# Mutating a nanobody against a tail tubular protein

The starting design is a 125-residue nanobody (VHH) for which modelling finds no reliable way to sit on its target, a tail tubular protein. Every structure and every change in binding described here is a prediction rather than a measurement.

Target sequence: MASQVQIAKLALQHLGDRYDISDLSEATVEAEQVNLIFEDTRDWLLRQHPWNFAKKYATPAELTGSGTTAVPGNWERMYLYPPDALRMGGIINPLGDDQPAIKFEVARNASDERVILCSVEDAEIFYTARITDPTDFDPEFTMAFSYALASKMAMPLTGERSIAGDLMAEARNHINSAWETDSNEGVEESAPDADWIRARTGVVTNVNTFTATNT

Starting nanobody: QVQLQESGGGLVQAGGSLRLSCAASGRTDSIDLMGWFRQAPGKEREFVAAIMWLLGGTKYVDSVKGRFTISRDNSKNTVYLEMNSLKPEDTAVYYCGAMDNNWWYYNRANAYHYWGQGTQVTVSS

Modelled complex:
Amino acid sequence: MASQVQIAKLALQHLGDRYDISDLSEATVEAEQVNLIFEDTRDWLLRQHPWNFAKKYATPAELTGSGTTAVPGNWERMYLYPPDALRMGGIINPLGDDQPAIKFEVARNASDERVILCSVEDAEIFYTARITDPTDFDPEFTMAFSYALASKMAMPLTGERSIAGDLMAEARNHINSAWETDSNEGVEESAPDADWIRARTGVVTNVNTFTATNT
Amino acid sequence: QVQLQESGGGLVQAGGSLRLSCAASGRTDSIDLMGWFRQAPGKEREFVAAIMWLLGGTKYVDSVKGRFTISRDNSKNTVYLEMNSLKPEDTAVYYCGAMDNNWWYYNRANAYHYWGQGTQVTVSS
């Protein structure tokens, strides 16, 4: 079971055998450096890949027509951006997964609230949520996170700027490995790559470009 | 706005190889993912391969796994599709696309916001 101190120890071991901690509250340079960057690095890494373990569904509160907050542009509806969202994923199409992706925009309204603009009634969304409990981390995320931490601590602890790049490259390798694994387990299973290939009827097949509107 | 330009298509015999390129220009800082699709006459645009713009992770449709390789050169804002062991059924117009959100929908053509003009690939038997 992963813990903050175990992730920190692994990160320090990537820098070399002489780097270690026994407790995040100890008064060492190692503990200070870890504590300085731990949460920011975690959240940054969560935003770098659509991690399945961090994927969350919600029906956000609708703000359409509330107070002085008119719905901008040609959008019909406005929803509150979830407070724990690190990155928007998409809006569930109520007609099914084989339908066109729902258009939306993330913006700030006149009341300076982050909002999701779309034209879907009772929108259900999915997004990358902030996950703070290490026991909920996917193993590939834990490994990538340990390398990202090590990369950011390399200069302050070792004085060797060149190894920071190598450590970040290892983090990217784990992120890319996770994307191949997560994609095989997730939403792409409903993708039309296994569907019968045929001409679509209507507007899409009648234009000379791929950009025929099919929203 | 992002502009995409494909190149590298042509006529090749079955078993042969081609390398397609897709150069991106304009506001490329908003791109999360780029992909290749193909469309045979009378058929819908089919997903072929995708690559994460910054991180380099890849996905392929099953029919091209092991034969096609997608890659990127960030210094040139260019994505490549190396196609080996080509079959007559790979004959199509190949399109490069880019998207700036909805990464979960990497294999849906209507989730891509920008498209190139396409390049013809013809595999003779």

Residues are numbered sequentially along each chain, not by an antibody scheme. Each round mutates the baseline, the best design so far, usually in one of the nanobody's binding loops, the CDRs.

## Round 1: W103->D

With no settled pose, W103 in CDR3 has no dependable partners. What happens when this large aromatic becomes a small acid?

Result: Predicted binding is about the same. The pose remains uncertain, and W103 stays.

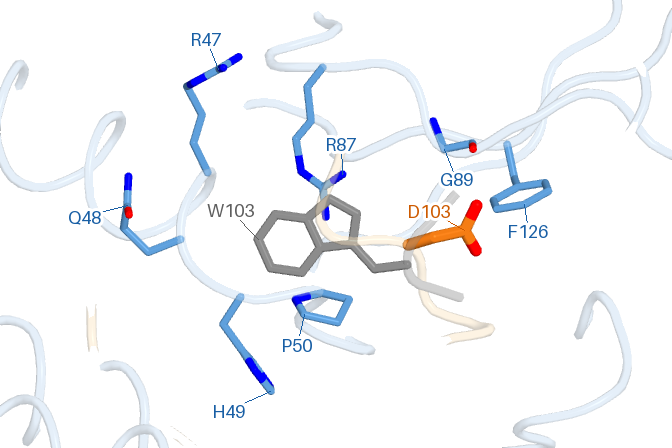
W103->D near target H49, P50 and R87, with the old side chain gray, the new one orange and target residues blue. Each close-up shows one of several predicted models, with close polar atoms joined by dashes; some don't hold up in repeat predictions, and the text doesn't count them.

## Round 2: Y114->F

Y114, at the end of CDR3, also lacks established contacts. Does removing its hydroxyl matter?

Result: The calculation has no real preference. F114 makes no consistent target contact, and tyrosine is kept.

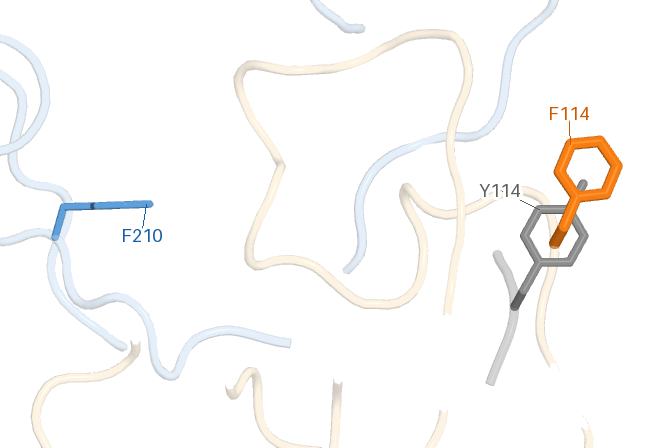
Y114->F with target F210.

## Round 3: Y105->L

Y105 is another CDR3 aromatic without a known partner. How does a branched aliphatic side chain compare?

Result: The designs rank about level. There is still no trustworthy pose to interpret, and Y105 remains.

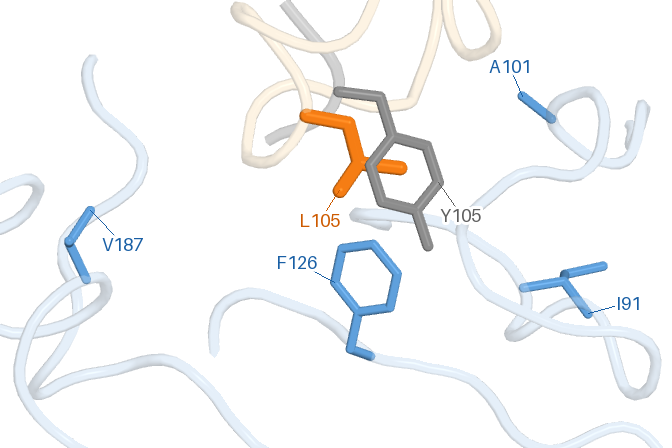
Y105->L near target I91, A101 and F126.

## Round 4: N110->V

N110 in CDR3 has no defined contacts either. What does a nonpolar valine do here?

Result: Computed binding hardly moves. V110 lies against target Q99 and forms a backbone-to-backbone hydrogen bond with target A101, but new contacts alone need not make a better design. N110 stays.

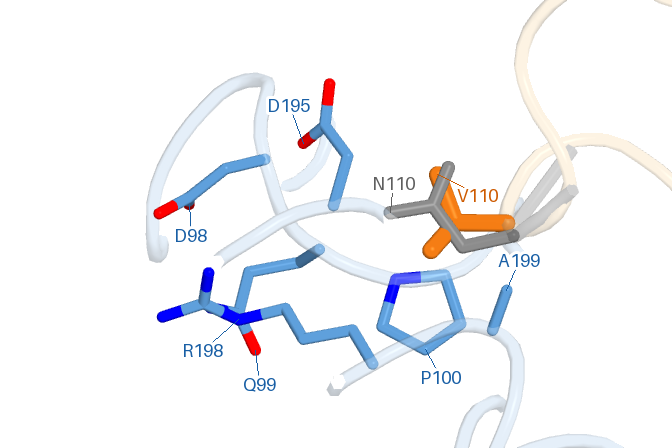
N110->V near target D98, Q99 and P100, with the old binder laid onto the new pose.

## Round 5: M52->R

M52 sits in CDR2, still without an assigned partner. What follows from giving it a long, positively charged side chain?

Result: The mutation is predicted to boost binding and enters the baseline. R52 hydrogen-bonds to the backbone of target Q48 and rests against target W179. Arginine probably suits this spot because it can lie along an aromatic ring while donating a hydrogen bond, which methionine's side chain cannot donate.

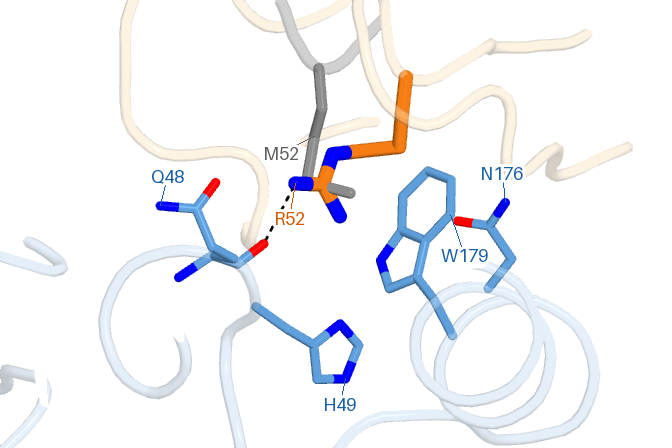
M52->R with target Q48, H49 and W179.

## Round 6: R52->K

R52 now touches target W179 and the Q48 backbone. How does lysine, with the same charge, compare?

Result: The score barely separates them, so R52 stays. In a shifted pose, K52 still meets target W179 and hydrogen-bonds to target H49 instead. Either long, basic hydrogen-bond donor appears to serve.

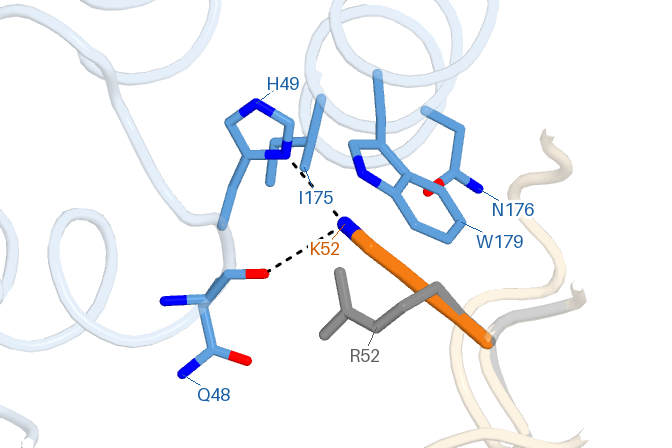
R52->K with target Q48, H49 and W179, the old binder laid onto the new pose.

## Round 7: N102->L and A111->Y

In CDR3, N102 only grazes target R87 and G89, while A111 has no lasting contact. What comes of making both larger and more hydrophobic?

Result: Computed binding goes up, and both mutations join the baseline. L102 nestles against target P50 and W179, its backbone hydrogen-bonding to target R87, while Y111 just brushes target F126. The pose shifts, moving the nanobody's W103 off target H49 and P50 and onto G89. Leucine's nonpolar packing is a plausible contributor, but the paired change leaves the credit unassigned.

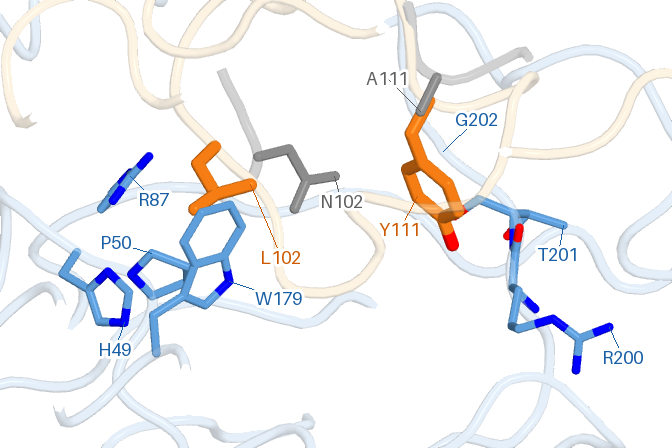
N102->L and A111->Y, with target residues including P50, R87 and W179.

## Round 8: W103->T

W103 now lies against target G89, G90 and F126. What happens when a small threonine takes its place?

Result: The design ranks far higher and becomes the baseline. T103 keeps only the contact with target G89, but the pose adjusts. Y111 settles onto target F126, N110 hydrogen-bonds to the target's Q99 backbone, and R52 approaches the like-charged target R87.

Tryptophan may have been crowding its neighbours out of better positions. The small aspartate in round 1 brought no gain, but it carried a charge and was tried before the nanobody had a settled pose.

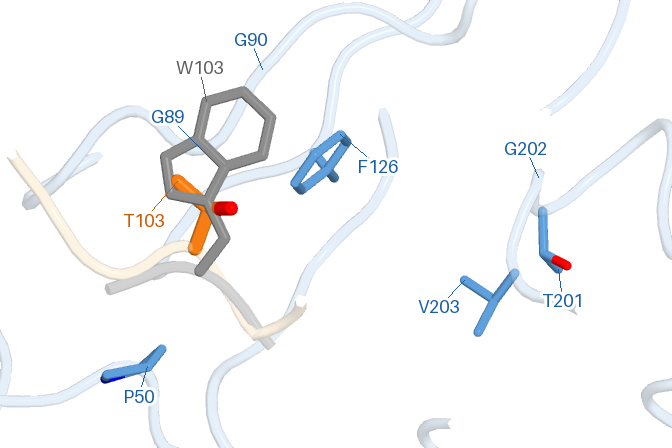
W103->T with target G89, G90 and F126.

## Round 9: Y106->P

Y106 in CDR3 leans on target W179. How does proline's compact, rigid ring fare there?

Result: Proline is disfavored by the calculation, and Y106 stays. P106 still touches target W179, but the pose shifts, D32 in CDR1 loses its salt bridge to target R87, and R52 moves away from that arginine. Proline may restrict the loop or cover W179 less well, though the contacts do not settle the cause.

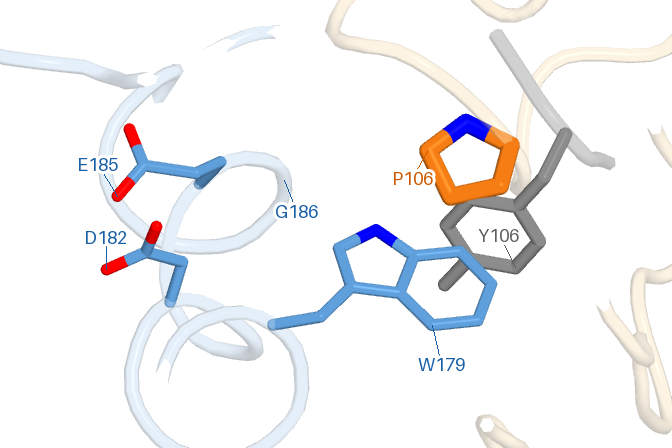
Y106->P with target W179, D182 and E185.

## Round 10: D29->F

D29 in CDR1 has no regular contact with the target. What does an aromatic ring change?

Result: Predicted binding is essentially unchanged, and D29 is retained. Although the pose shifts, F29 finds no steady partner either, suggesting that this position lies outside the interface.

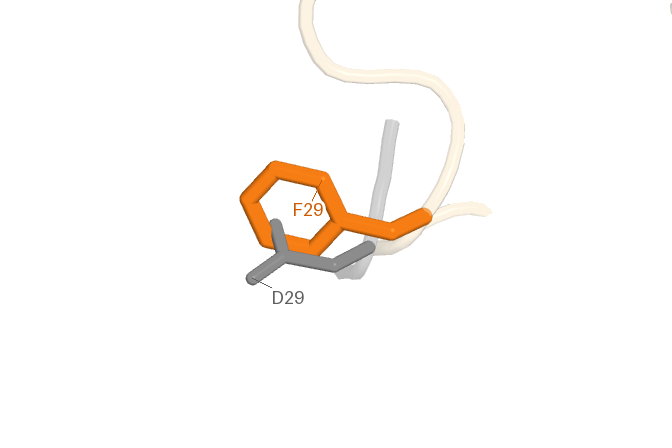
D29->F, with no target residue close enough to be drawn.

## Round 11: T58->V

T58 in CDR2 hydrogen-bonds to target E180 through both backbone and side chain. Valine has a similar shape but no hydroxyl, so how do they compare?

Result: They rank about equally, and T58 stays. The pose shifts and V58 only skims target W179. The bonds to E180 seem dispensable, perhaps because water can satisfy these polar groups instead.

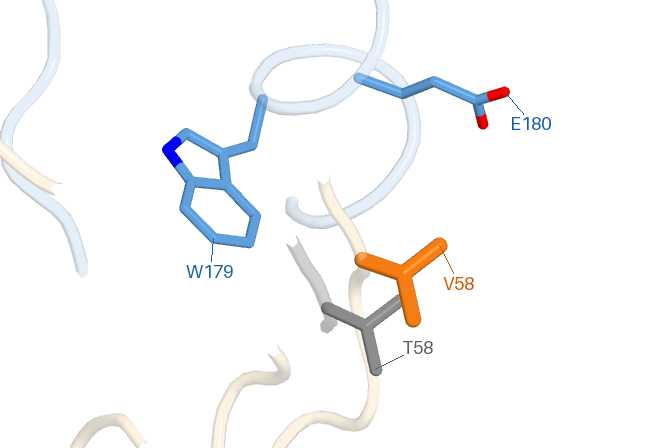
T58->V with target W179 and E180.

## Round 12: L102->Q and W104->Y

L102 rests on target P50 and W179 and bonds to R87 through its backbone. W104, also in CDR3, spreads across target P50, W51, K55, F126, Y127 and T128, hydrogen-bonding to N52 and the P50 backbone. What happens when both become more polar?

Result: The pair is predicted to diminish binding greatly, and neither is kept. The nanobody no longer has a reliable pose. Lost hydrophobic packing is a likely cause, but the blame cannot be pinned on either mutation alone.

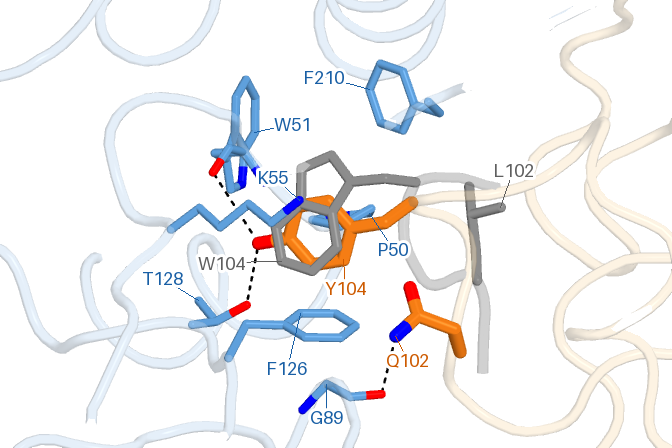
L102->Q and W104->Y with target P50, W51, K55 and F126.

## Round 13: W104->R

The baseline's W104 covers the target patch around P50, W51 and F126. What does arginine, also large and able to donate hydrogen bonds, do in its place?

Result: This design is far inferior by the score, so W104 stays. R104 keeps a hydrogen bond to target N52, but leaves the patch, touches target E189 and sits near the positive target K55. As the pose shifts, T58 loses target E180 and T103 loses target G89, while R108 gains a bond to the target's D97 backbone. The site seems to need tryptophan's broad, uncharged ring, which also fits round 12.

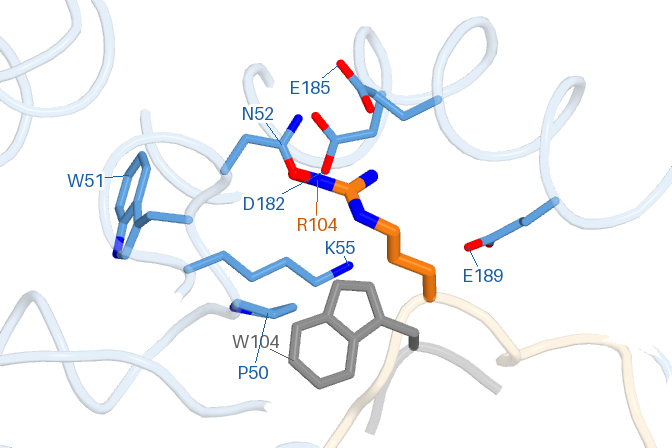
W104->R with target P50, N52, K55 and E189.

## Round 14: L102->I

L102 sits against target P50 and W179, with its backbone bonded to R87. Does moving the side chain's branch point matter?

Result: Computed binding holds roughly steady, and L102 remains. I102 keeps the same contacts, so either aliphatic shape seems to fit. In the shifted pose, R108 leans on target D97, T103 leaves target G89, and D32 and R52 both part from target R87. Losing the D32 salt bridge is therefore unlikely, by itself, to explain round 9.

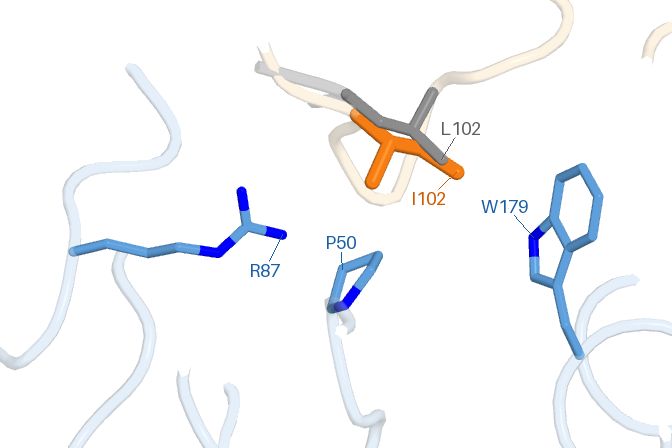
L102->I with target P50, R87 and W179.

## Round 15: G57->S

G57 in CDR2 makes a backbone hydrogen bond to target N176, on a helix. What does adding a small polar side chain do?

Result: Computed binding goes down, and glycine is kept. S57 hydrogen-bonds to target N176 and presses against W179 and E180, while the pose shifts and T58 loses its side-chain bond to target E180. Since round 11 tolerated that loss, a likelier explanation is that the loop needs glycine's small size or backbone freedom.

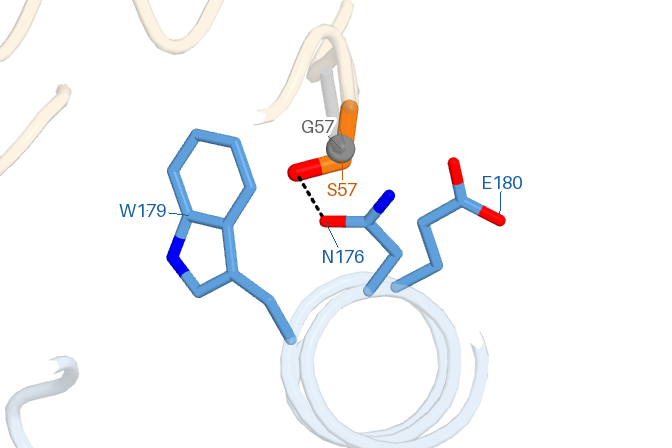
G57->S with target N176, W179 and E180.

## The best design

The best design is the baseline from round 8, carrying M52->R, N102->L, W103->T and A111->Y. It ranks far higher than the start and has a confidently predicted interface.

Final nanobody: QVQLQESGGGLVQAGGSLRLSCAASGRTDSIDLMGWFRQAPGKEREFVAAIRWLLGGTKYVDSVKGRFTISRDNSKNTVYLEMNSLKPEDTAVYYCGAMDNLTWYYNRANYYHYWGQGTQVTVSS

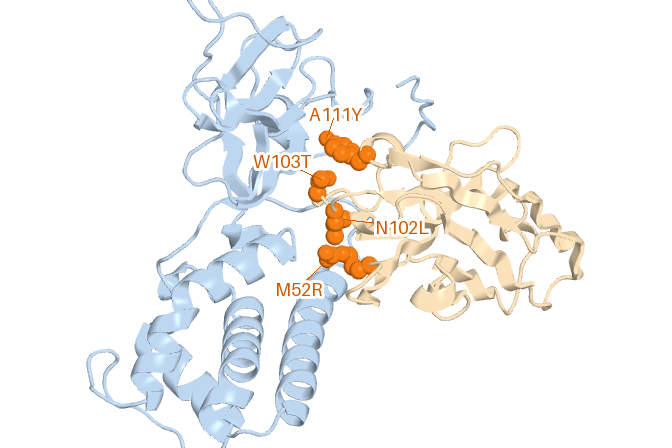
The whole final complex, with the target pale blue, the nanobody pale orange and the side chains that differ from the start as orange spheres.

## What this target wants from a binder

The predictions favor covering two neighbouring, largely nonpolar target surfaces. One, around P50, W51 and F126, takes tryptophan at nanobody position 104, with Y105 and Y111 also resting on F126. The other centres on target W179. Around it, the nanobody does well with arginine or lysine at 52, leucine or isoleucine at 102, and tyrosine rather than proline at 106.

Small residues appear to let these contacts settle: threonine rather than tryptophan at nanobody position 103, and glycine at 57. Polar links from nanobody D32 to target R87 and from T58 to target E180 look less essential, and position 29 seems indifferent. The nanobody's framework residues R45 and W115 touch target F210, but their importance is untested.

The calculations argue against bulk at nanobody position 103, even a serine at 57 and proline at 106. Above all, they disfavor replacing W104 with arginine, or making 102 and 104 more polar together.